# Nanobody substitutions against a Lacibacter lipocalin family protein

A tyrosine in a helical stretch of the target, a lipocalin family protein from Lacibacter, lay against several residues of the starting nanobody's CDR2 loop. All structures and outcomes here came from computer prediction, not from experiment.

Target sequence: MKKLLFCLFLLTAVFSCRKPQDTPALQNILTQGTWRISLLRNNGNNITYLYTGWQFTFNADKTMQVTDGVTTYNGTWTENPQGDTFELDISSTELELEYISKLWHNELLNPKQVLFHNDRNNPTQELQFTKL

Starting nanobody: QVQLVESGGGLVQAGGSLRLSCAASRSISRILFMGWYRQAPGKQRELVADISSRGITNYADSVKGRFTIARDNAKNTAYLQMNSLKPEDTAVYYCNAETLRPRFPNLWGQGTQVTVSS

Co-folded model of the target and the binder:
Amino acid sequence: MKKLLFCLFLLTAVFSCRKPQDTPALQNILTQGTWRISLLRNNGNNITYLYTGWQFTFNADKTMQVTDGVTTYNGTWTENPQGDTFELDISSTELELEYISKLWHNELLNPKQVLFHNDRNNPTQELQFTKL
Amino acid sequence: QVQLVESGGGLVQAGGSLRLSCAASRSISRILFMGWYRQAPGKQRELVADISSRGITNYADSVKGRFTIARDNAKNTAYLQMNSLKPEDTAVYYCNAETLRPRFPNLWGQGTQVTVSS
């Protein structure tokens, strides 16, 4: 009796494991701690200095904040179900934040560094966040 | 058409000063940064200085402490104060702007000659 129930639970568990929805890697990484832009390159030109002093927080509910300790801007972030894109939509009048408020493609994801590019086939921009 | 127009170039003795100005030929908005590049004969164009809409500046190592960039956002004008000029600063100086405007995301001026005599 108990052994037949165990076999049934094993089949159910195996079937569930065969179709697990992995938590997207980006959500597990970005929601931990605060982040700074450590690289923004545009056509080979390093313009990272435009983002000095801003700290980014990404929340599990897909909201996000950017602050310099004086002003805080709110926004949203999303990732596609495949876990290979990252989109920012930051509500701000700051041109620098508007400039990065777009779709990005995942290049490298580590617990302390995440790297994106603007186009999968012909990238001209690179964006990197580093955990503070 | 939108063009950037440089002014204030010329001939100056080593140790002297010049002030360059850069203005748009007509009103434009949403300028992310403005800056200056220079090109000497036979050399590649190099960054001199940039300034963001927030006033954050960036300088080439060769000009730090001698050059100061400033920006008037209301006039869409950038200024480059060049002090303690050296003969190696001799070049054509080009104004540059990066914008969020779809039709003209990057703008260049025609250039202004700066000549520093020894």
């Amino acid at each position: 009796m108990k052994k037949l129930l165990f076999c049934l639970f094993l089949l159910t568990a195996v079937f569930s494991c065969r179709k697990p929805q992995d938590t997207p890697a980006l959500q597990n990484i970005l929601t931990q701690g605060t982040w700074r832009i450590s690289l923004l390159r545009n056509n080979g030109n390093n313009i990272t200095y435009l983002y000095t002093g801003w700290q980014f927080t990404f929340n599990a509910d897909k909201t996000m904040q950017v602050t310099d300790g004086v002003t805080t801007y709110n926004g949203t972030w999303t990732e596609n179900p495949q876990g290979d894109t990252f989109e920012l939509d930051i509500s701000s009048t700051e041109l620098e934040l508007e400039y990065i408020s777009k779709l990005w493609h995942n290049e490298l994801l580590n617990p302390k560094q995440v790297l994106f590019h603007n186009d999968r086939n012909n990238p001209t921009q690179e964006l990197q966040f580093t955990k503070l | 058409q939108v063009q950037l127009v440089e002014s204030g170039g010329g001939l100056v003795q080593a140790g002297g000063s010049l002030r360059l100005s850069c203005a748009a030929s007509r009103s434009i908005s949403r300028i992310l940064f403005m800056g200056w590049y220079r090109q000497a004969p036979g050399k590649q164009r190099e960054l001199v200085a940039d300034i963001s809409s927030r006033g954050i500046t960036n300088y080439a190592d060769s000009v730090k402490g001698r050059f100061t960039i400033a920006r008037d956002n209301a006039k869409n004008t950038a200024y480059l104060q060049m002090n303690s000029l050296k003969p190696e600063d001799t070049a054509v100086y080009y104004c540059n702007a990066e914008t969020l405007r779809p039709r003209f995301p990057n703008l260049w001026g025609q250039g202004t000659q700066v000549t520093v005599s020894s």

Residues were numbered sequentially along each chain, not by an antibody scheme. The target's tyrosine was Tyr49, and the site also held a nonpolar patch (Ile47, Leu50, Leu95, Tyr99) and an acidic group (Glu94, Glu96, Glu98). Each variant was built on the current lead, the best design up to that point, and compared with it.

## Threonine 57 to serine

Changing threonine 57 to serine in CDR2 was expected to help, and the variant became the current lead. Both side chains only grazed the target's Tyr49, and a hydrogen bond from the binder's Glu98 to the target's Tyr99 disappeared. The contacts did not explain the gain.

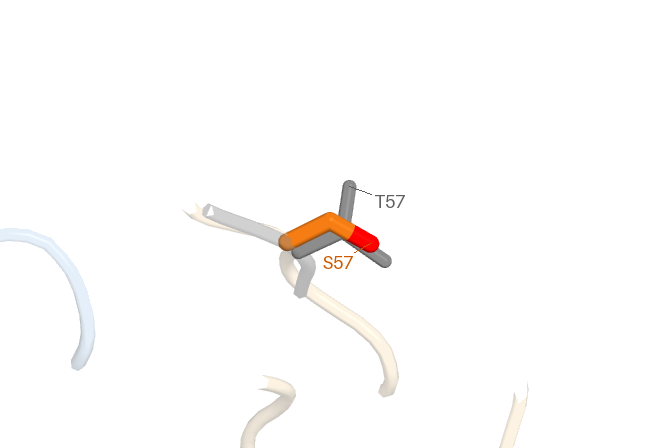
Threonine 57 to serine, with the old side chain gray and the new one orange; target residues, blue in these close-ups, were too distant to draw here. Dashes in these pictures mark polar contacts in a single prediction; only those that persist from model to model count as bonds in the text.

## Glutamate 98 to glutamine and leucine 100 to arginine

Two CDR3 substitutions, glutamate 98 to glutamine and leucine 100 to arginine, were together predicted to bind far worse. The binder's Glu98 had only brushed the target's Asn42 and Tyr99, while Leu100 had rested on the target's Leu95, Glu98 and Tyr99. The variant could not be placed reliably. A charge on that partly nonpolar surface may have been costly, but neither substitution was tested alone.

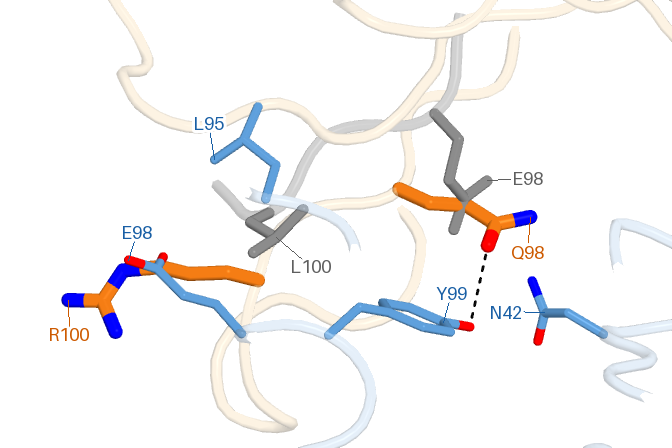
Glutamate 98 to glutamine and leucine 100 to arginine, with the target's Asn42, Leu95, Glu98 and Tyr99.

## Isoleucine 56 to alanine

Trimming isoleucine 56 to alanine in CDR2 made no appreciable predicted difference, so the lead was unchanged. Alanine still lay against the target's Tyr49, suggesting that a large side chain was unnecessary. Elsewhere, the binder's Arg54 lost its hydrogen bond to the target's Leu50 backbone, while the binder's Asp50 and Glu98 gained bonds to the target's Asn45 and Tyr99, respectively.

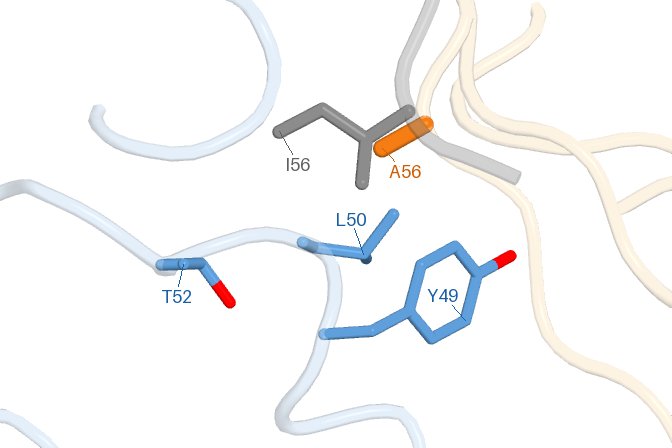
Isoleucine 56 to alanine, with the target's Tyr49, Leu50 and Thr52.

## Serine 53 to lysine

The variant changing serine 53 to lysine in CDR2 was predicted to bind far worse. Serine had hydrogen-bonded to the target's Glu96, whereas lysine lay against the target's Leu95. A positive charge might seem suited to a nearby glutamate, but the long side chain apparently could not reproduce the short hydroxyl's bond.

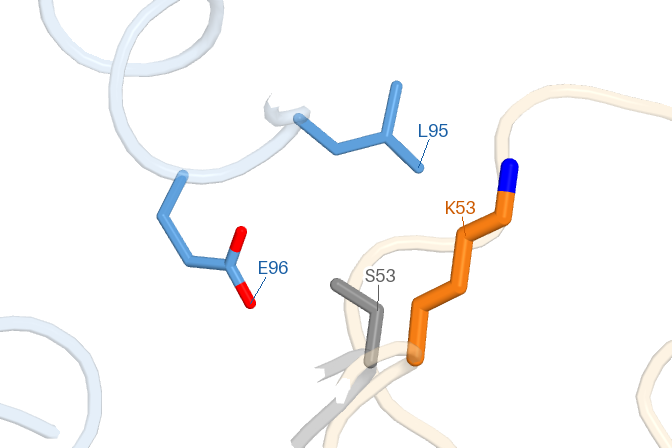
Serine 53 to lysine, with the target's Leu95 and Glu96.

## Leucine 32 to glutamate

In CDR1, changing leucine 32 to glutamate was expected to hurt badly. Leucine had nestled among the target's Leu50, Leu95, Glu96 and Tyr99. Glutamate kept no consistent contact, and the nanobody adopted a different pose. Burying a negative charge among nonpolar groups and beside another carboxylate was probably unfavorable.

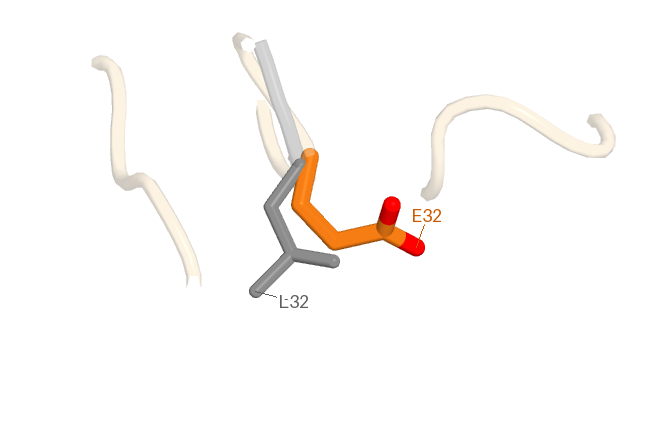
Leucine 32 to glutamate, with the old binder laid onto the new pose and no target residue near enough to draw.

## Leucine 100 to phenylalanine

Changing leucine 100 to phenylalanine in CDR3 left predicted binding about the same, and leucine stayed. The ring met the same target residues, Leu95, Glu98 and Tyr99, while the binder's Glu98 gained packing and a hydrogen bond with that tyrosine. The position seemed to accept either hydrophobic side chain.

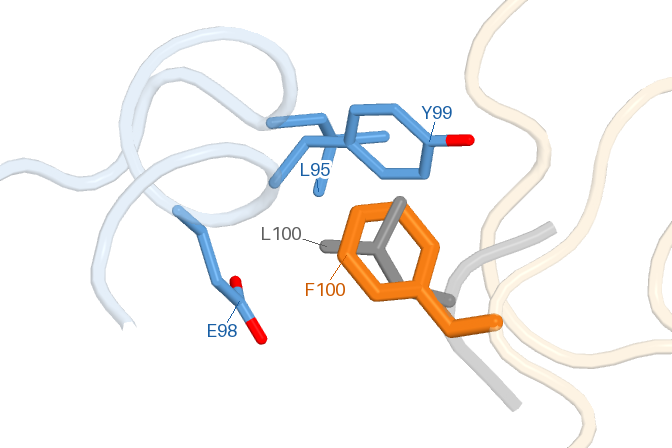
Leucine 100 to phenylalanine, with the target's Leu95, Glu98 and Tyr99.

## Leucine 32 to phenylalanine

With a change of leucine 32 to phenylalanine, the nanobody was predicted to bind far worse. No dependable pose emerged to replace leucine's fit among the target's Leu50, Leu95, Glu96 and Tyr99. Taken with the glutamate variant, this suggested that the CDR1 position needed both nonpolar character and a suitable shape, with little room for a rigid ring.

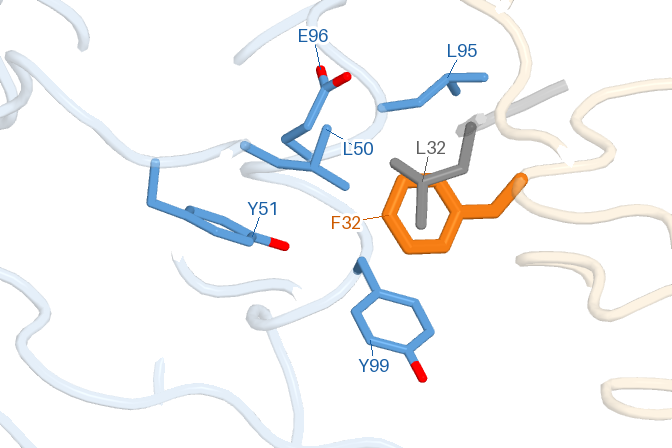
Leucine 32 to phenylalanine, with the target's Leu50, Tyr51, Leu95, Glu96 and Tyr99.

## Serine 57 to threonine and glutamate 98 to phenylalanine

Pairing serine 57 to threonine in CDR2 with glutamate 98 to phenylalanine in CDR3 was expected to hurt greatly. Position 57 remained at the fringe of the target's Tyr49, and Phe98 settled against the target's Asn42 and Tyr99, which glutamate had scarcely reached. These contacts did not account for the loss. Restoring threonine undid an earlier gain, but the blame could not be divided.

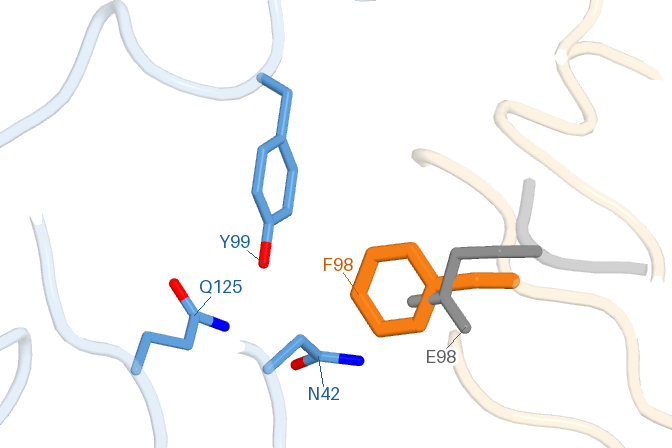
Glutamate 98 to phenylalanine, with the target's Asn42, Tyr99 and Gln125.

## Aspartate 50 to serine

A change of aspartate 50 to serine in CDR2 was predicted to bind better and gave a new current lead. Aspartate had simply leaned against the target's Tyr49, whereas serine formed a hydrogen bond with it. A small neutral hydroxyl probably suited this spot because it supplied a polar partner without holding a charge against the ring.

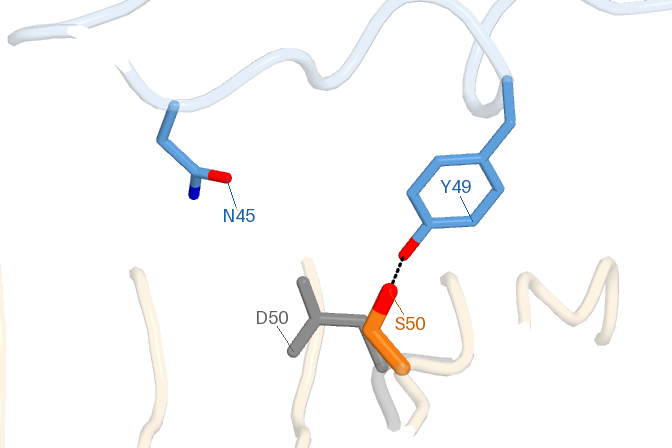
Aspartate 50 to serine, with the target's Asn45 and Tyr49.

## Arginine 54 to asparagine

Changing arginine 54 to asparagine in CDR2 was expected to hurt severely. Arginine had hydrogen-bonded to the backbone of the target's Leu50 and Thr52 and lain along its Trp54 and Glu96. With asparagine, the complex could not be modelled with confidence. The shorter, neutral side chain presumably lacked the reach to span these residues and the charge to complement an acidic neighborhood.

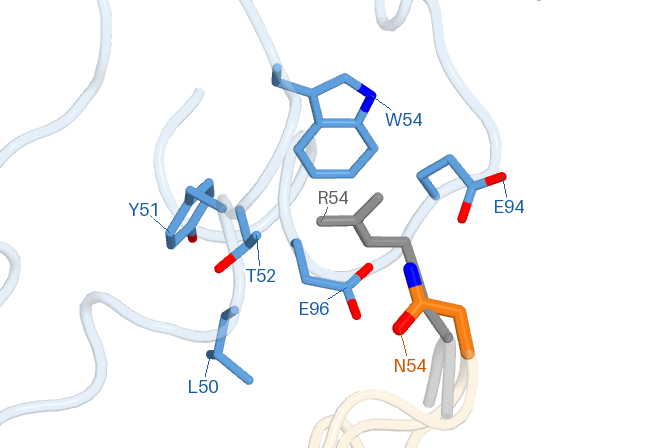
Arginine 54 to asparagine, laid onto the earlier design's pose, with the target's Leu50, Tyr51, Thr52, Trp54, Glu94 and Glu96.

## Phenylalanine 33 to isoleucine

The CDR1 substitution of phenylalanine 33 to isoleucine was predicted to bind worse. Both residues touched the target's Ile47 and Leu50, but the broad ring may have covered them more fully. A hydrogen bond from the binder's Tyr37 to the target's Asn45 was also lost.

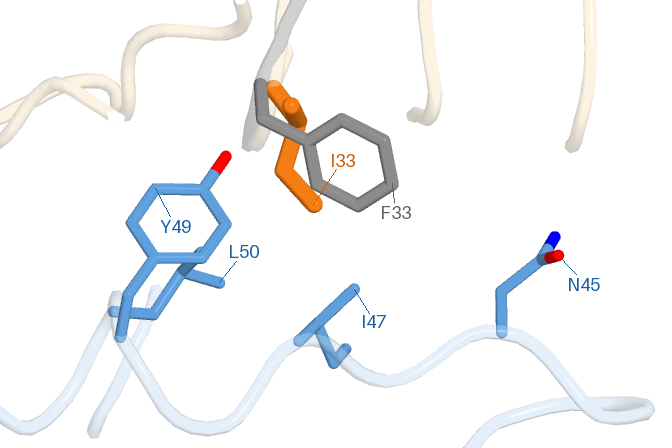
Phenylalanine 33 to isoleucine, with the target's Asn45, Ile47, Tyr49 and Leu50.

## Asparagine 58 to glycine

Changing asparagine 58 to glycine in CDR2 was expected to hurt a great deal. Asparagine had lain against the target's Tyr49, which glycine hardly reached. Removing the side chain likely uncovered part of the ring and may have loosened the binder's backbone. A hydrogen bond gained between the binder's Glu98 and the target's Tyr99 did not compensate.

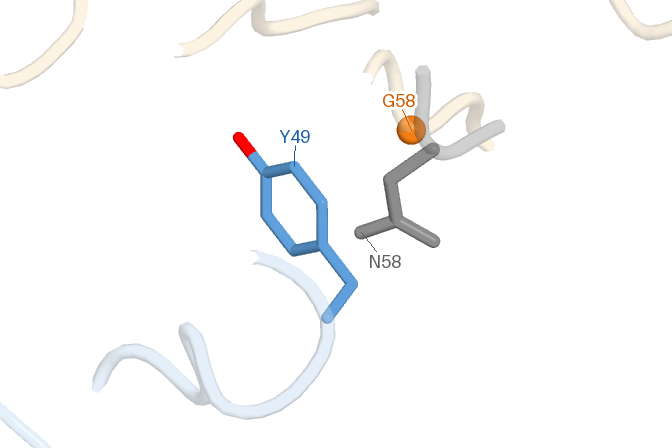
Asparagine 58 to glycine, with the target's Tyr49.

## Serine 50 to leucine and asparagine 58 to lysine

Combining serine 50 to leucine with asparagine 58 to lysine, both in CDR2, gave a variant predicted to bind far worse. The binder's Leu50 touched the target's Tyr49 but lacked serine's hydrogen bond. Lys58 kept contact with that ring and added a bond to the target's Asn46 backbone. The missing hydroxyl or crowding around the tyrosine could have been responsible, though the pair left this unresolved.

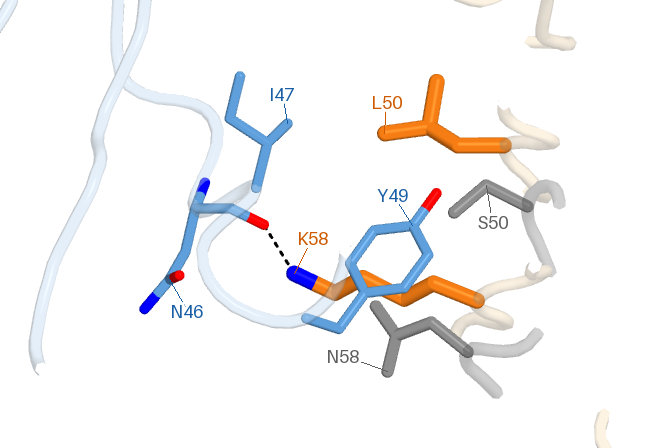
Serine 50 to leucine and asparagine 58 to lysine, with the target's Asn46, Ile47 and Tyr49.

## Serine 52 to glycine and glutamate 98 to phenylalanine

Together, serine 52 to glycine in CDR2 and glutamate 98 to phenylalanine in CDR3 were expected to help, and both entered the current lead. Position 52 only skimmed the target's Tyr49, Leu50 and Glu96, before and after. Phe98 exchanged glutamate's hydrogen bond to the target's Asn42 for packing against Asn42 and Tyr99, and the binder's Tyr37 lost its bond to the target's Asn45.

Glycine may have let CDR2 settle, or the ring may have added useful nonpolar contact. Neither could be credited alone, especially since Phe98 had made the same contacts in an earlier variant that fared much worse.

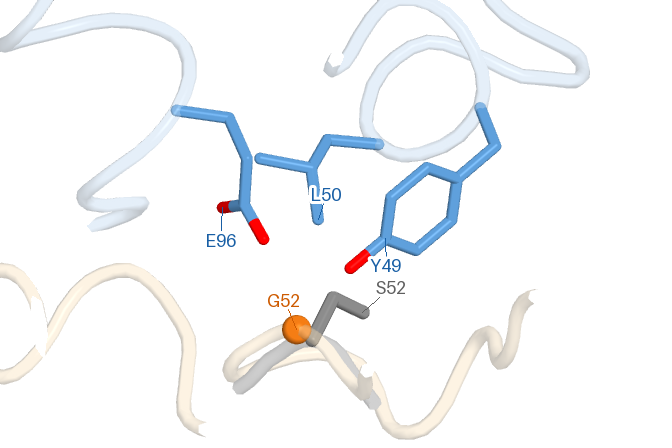
Serine 52 to glycine, with the target's Tyr49, Leu50 and Glu96.

## Serine 53 to aspartate

Changing serine 53 to aspartate in CDR2 was predicted to make binding far worse. Serine had bonded to the target's Glu96, and the variant had no trustworthy pose. Aspartate would ordinarily be unable to donate that hydrogen bond and would repel the glutamate. Since lysine had also fared badly, the position appeared to need a small, neutral donor.

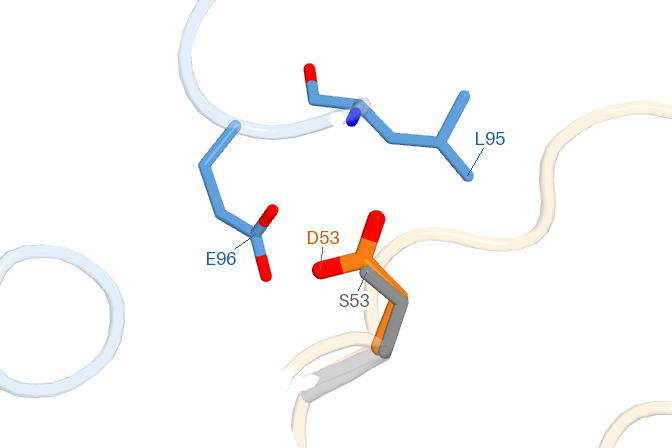
Serine 53 to aspartate, laid onto the earlier design's pose, with the target's Leu95 and Glu96.

## Isoleucine 56 to valine

Shortening isoleucine 56 to valine in CDR2 was expected neither to help nor to hurt, and isoleucine was retained. Valine preserved the contact with the target's Tyr49. As with alanine, a smaller nonpolar side chain seemed sufficient.

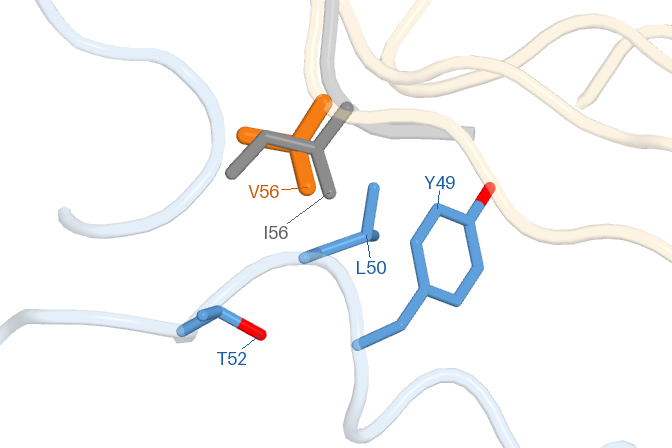
Isoleucine 56 to valine, with the target's Tyr49, Leu50 and Thr52.

## The resulting design and the target's preferences

The best design carried threonine 57 to serine, aspartate 50 to serine, serine 52 to glycine and glutamate 98 to phenylalanine. It was predicted to bind far better than the starting nanobody, with a confidently modelled interface.

Final nanobody: QVQLVESGGGLVQAGGSLRLSCAASRSISRILFMGWYRQAPGKQRELVASIGSRGISNYADSVKGRFTIARDNAKNTAYLQMNSLKPEDTAVYYCNAFTLRPRFPNLWGQGTQVTVSS

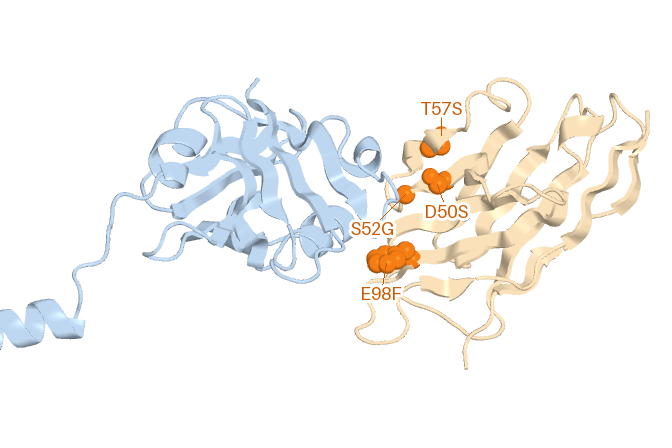
The whole final complex, with the target pale blue, the binder pale orange and side chains that differ from the start as orange spheres.

Around the target's Tyr49, the predictions favored a small hydroxyl at binder position 50 and asparagine at 58, joined by a backbone hydrogen bond from the binder's Ile51. Position 56 accepted nonpolar side chains of several sizes. Serine was preferred to threonine at 57, for no evident reason.

On the nonpolar patch, they favored leucine at binder position 32, an aromatic ring at 33, and leucine or phenylalanine at 100. Phe98 was supported only in combination with Gly52. Near the target's Glu96, they favored the binder's short donor Ser53 and long, positive Arg54. The binder's Arg30 kept a salt bridge to the target's Glu98 but was never varied.

The predictions argued against a negative charge or a ring at binder position 32, either charge at 53, and shrinking 33, 54 or 58. Arginine at 100, leucine at 50 and lysine at 58 remained suspect, having appeared only in unfavorable pairs. Overall, the models favored closely fitted nonpolar side chains surrounded by hydrogen-bond donors of the appropriate length.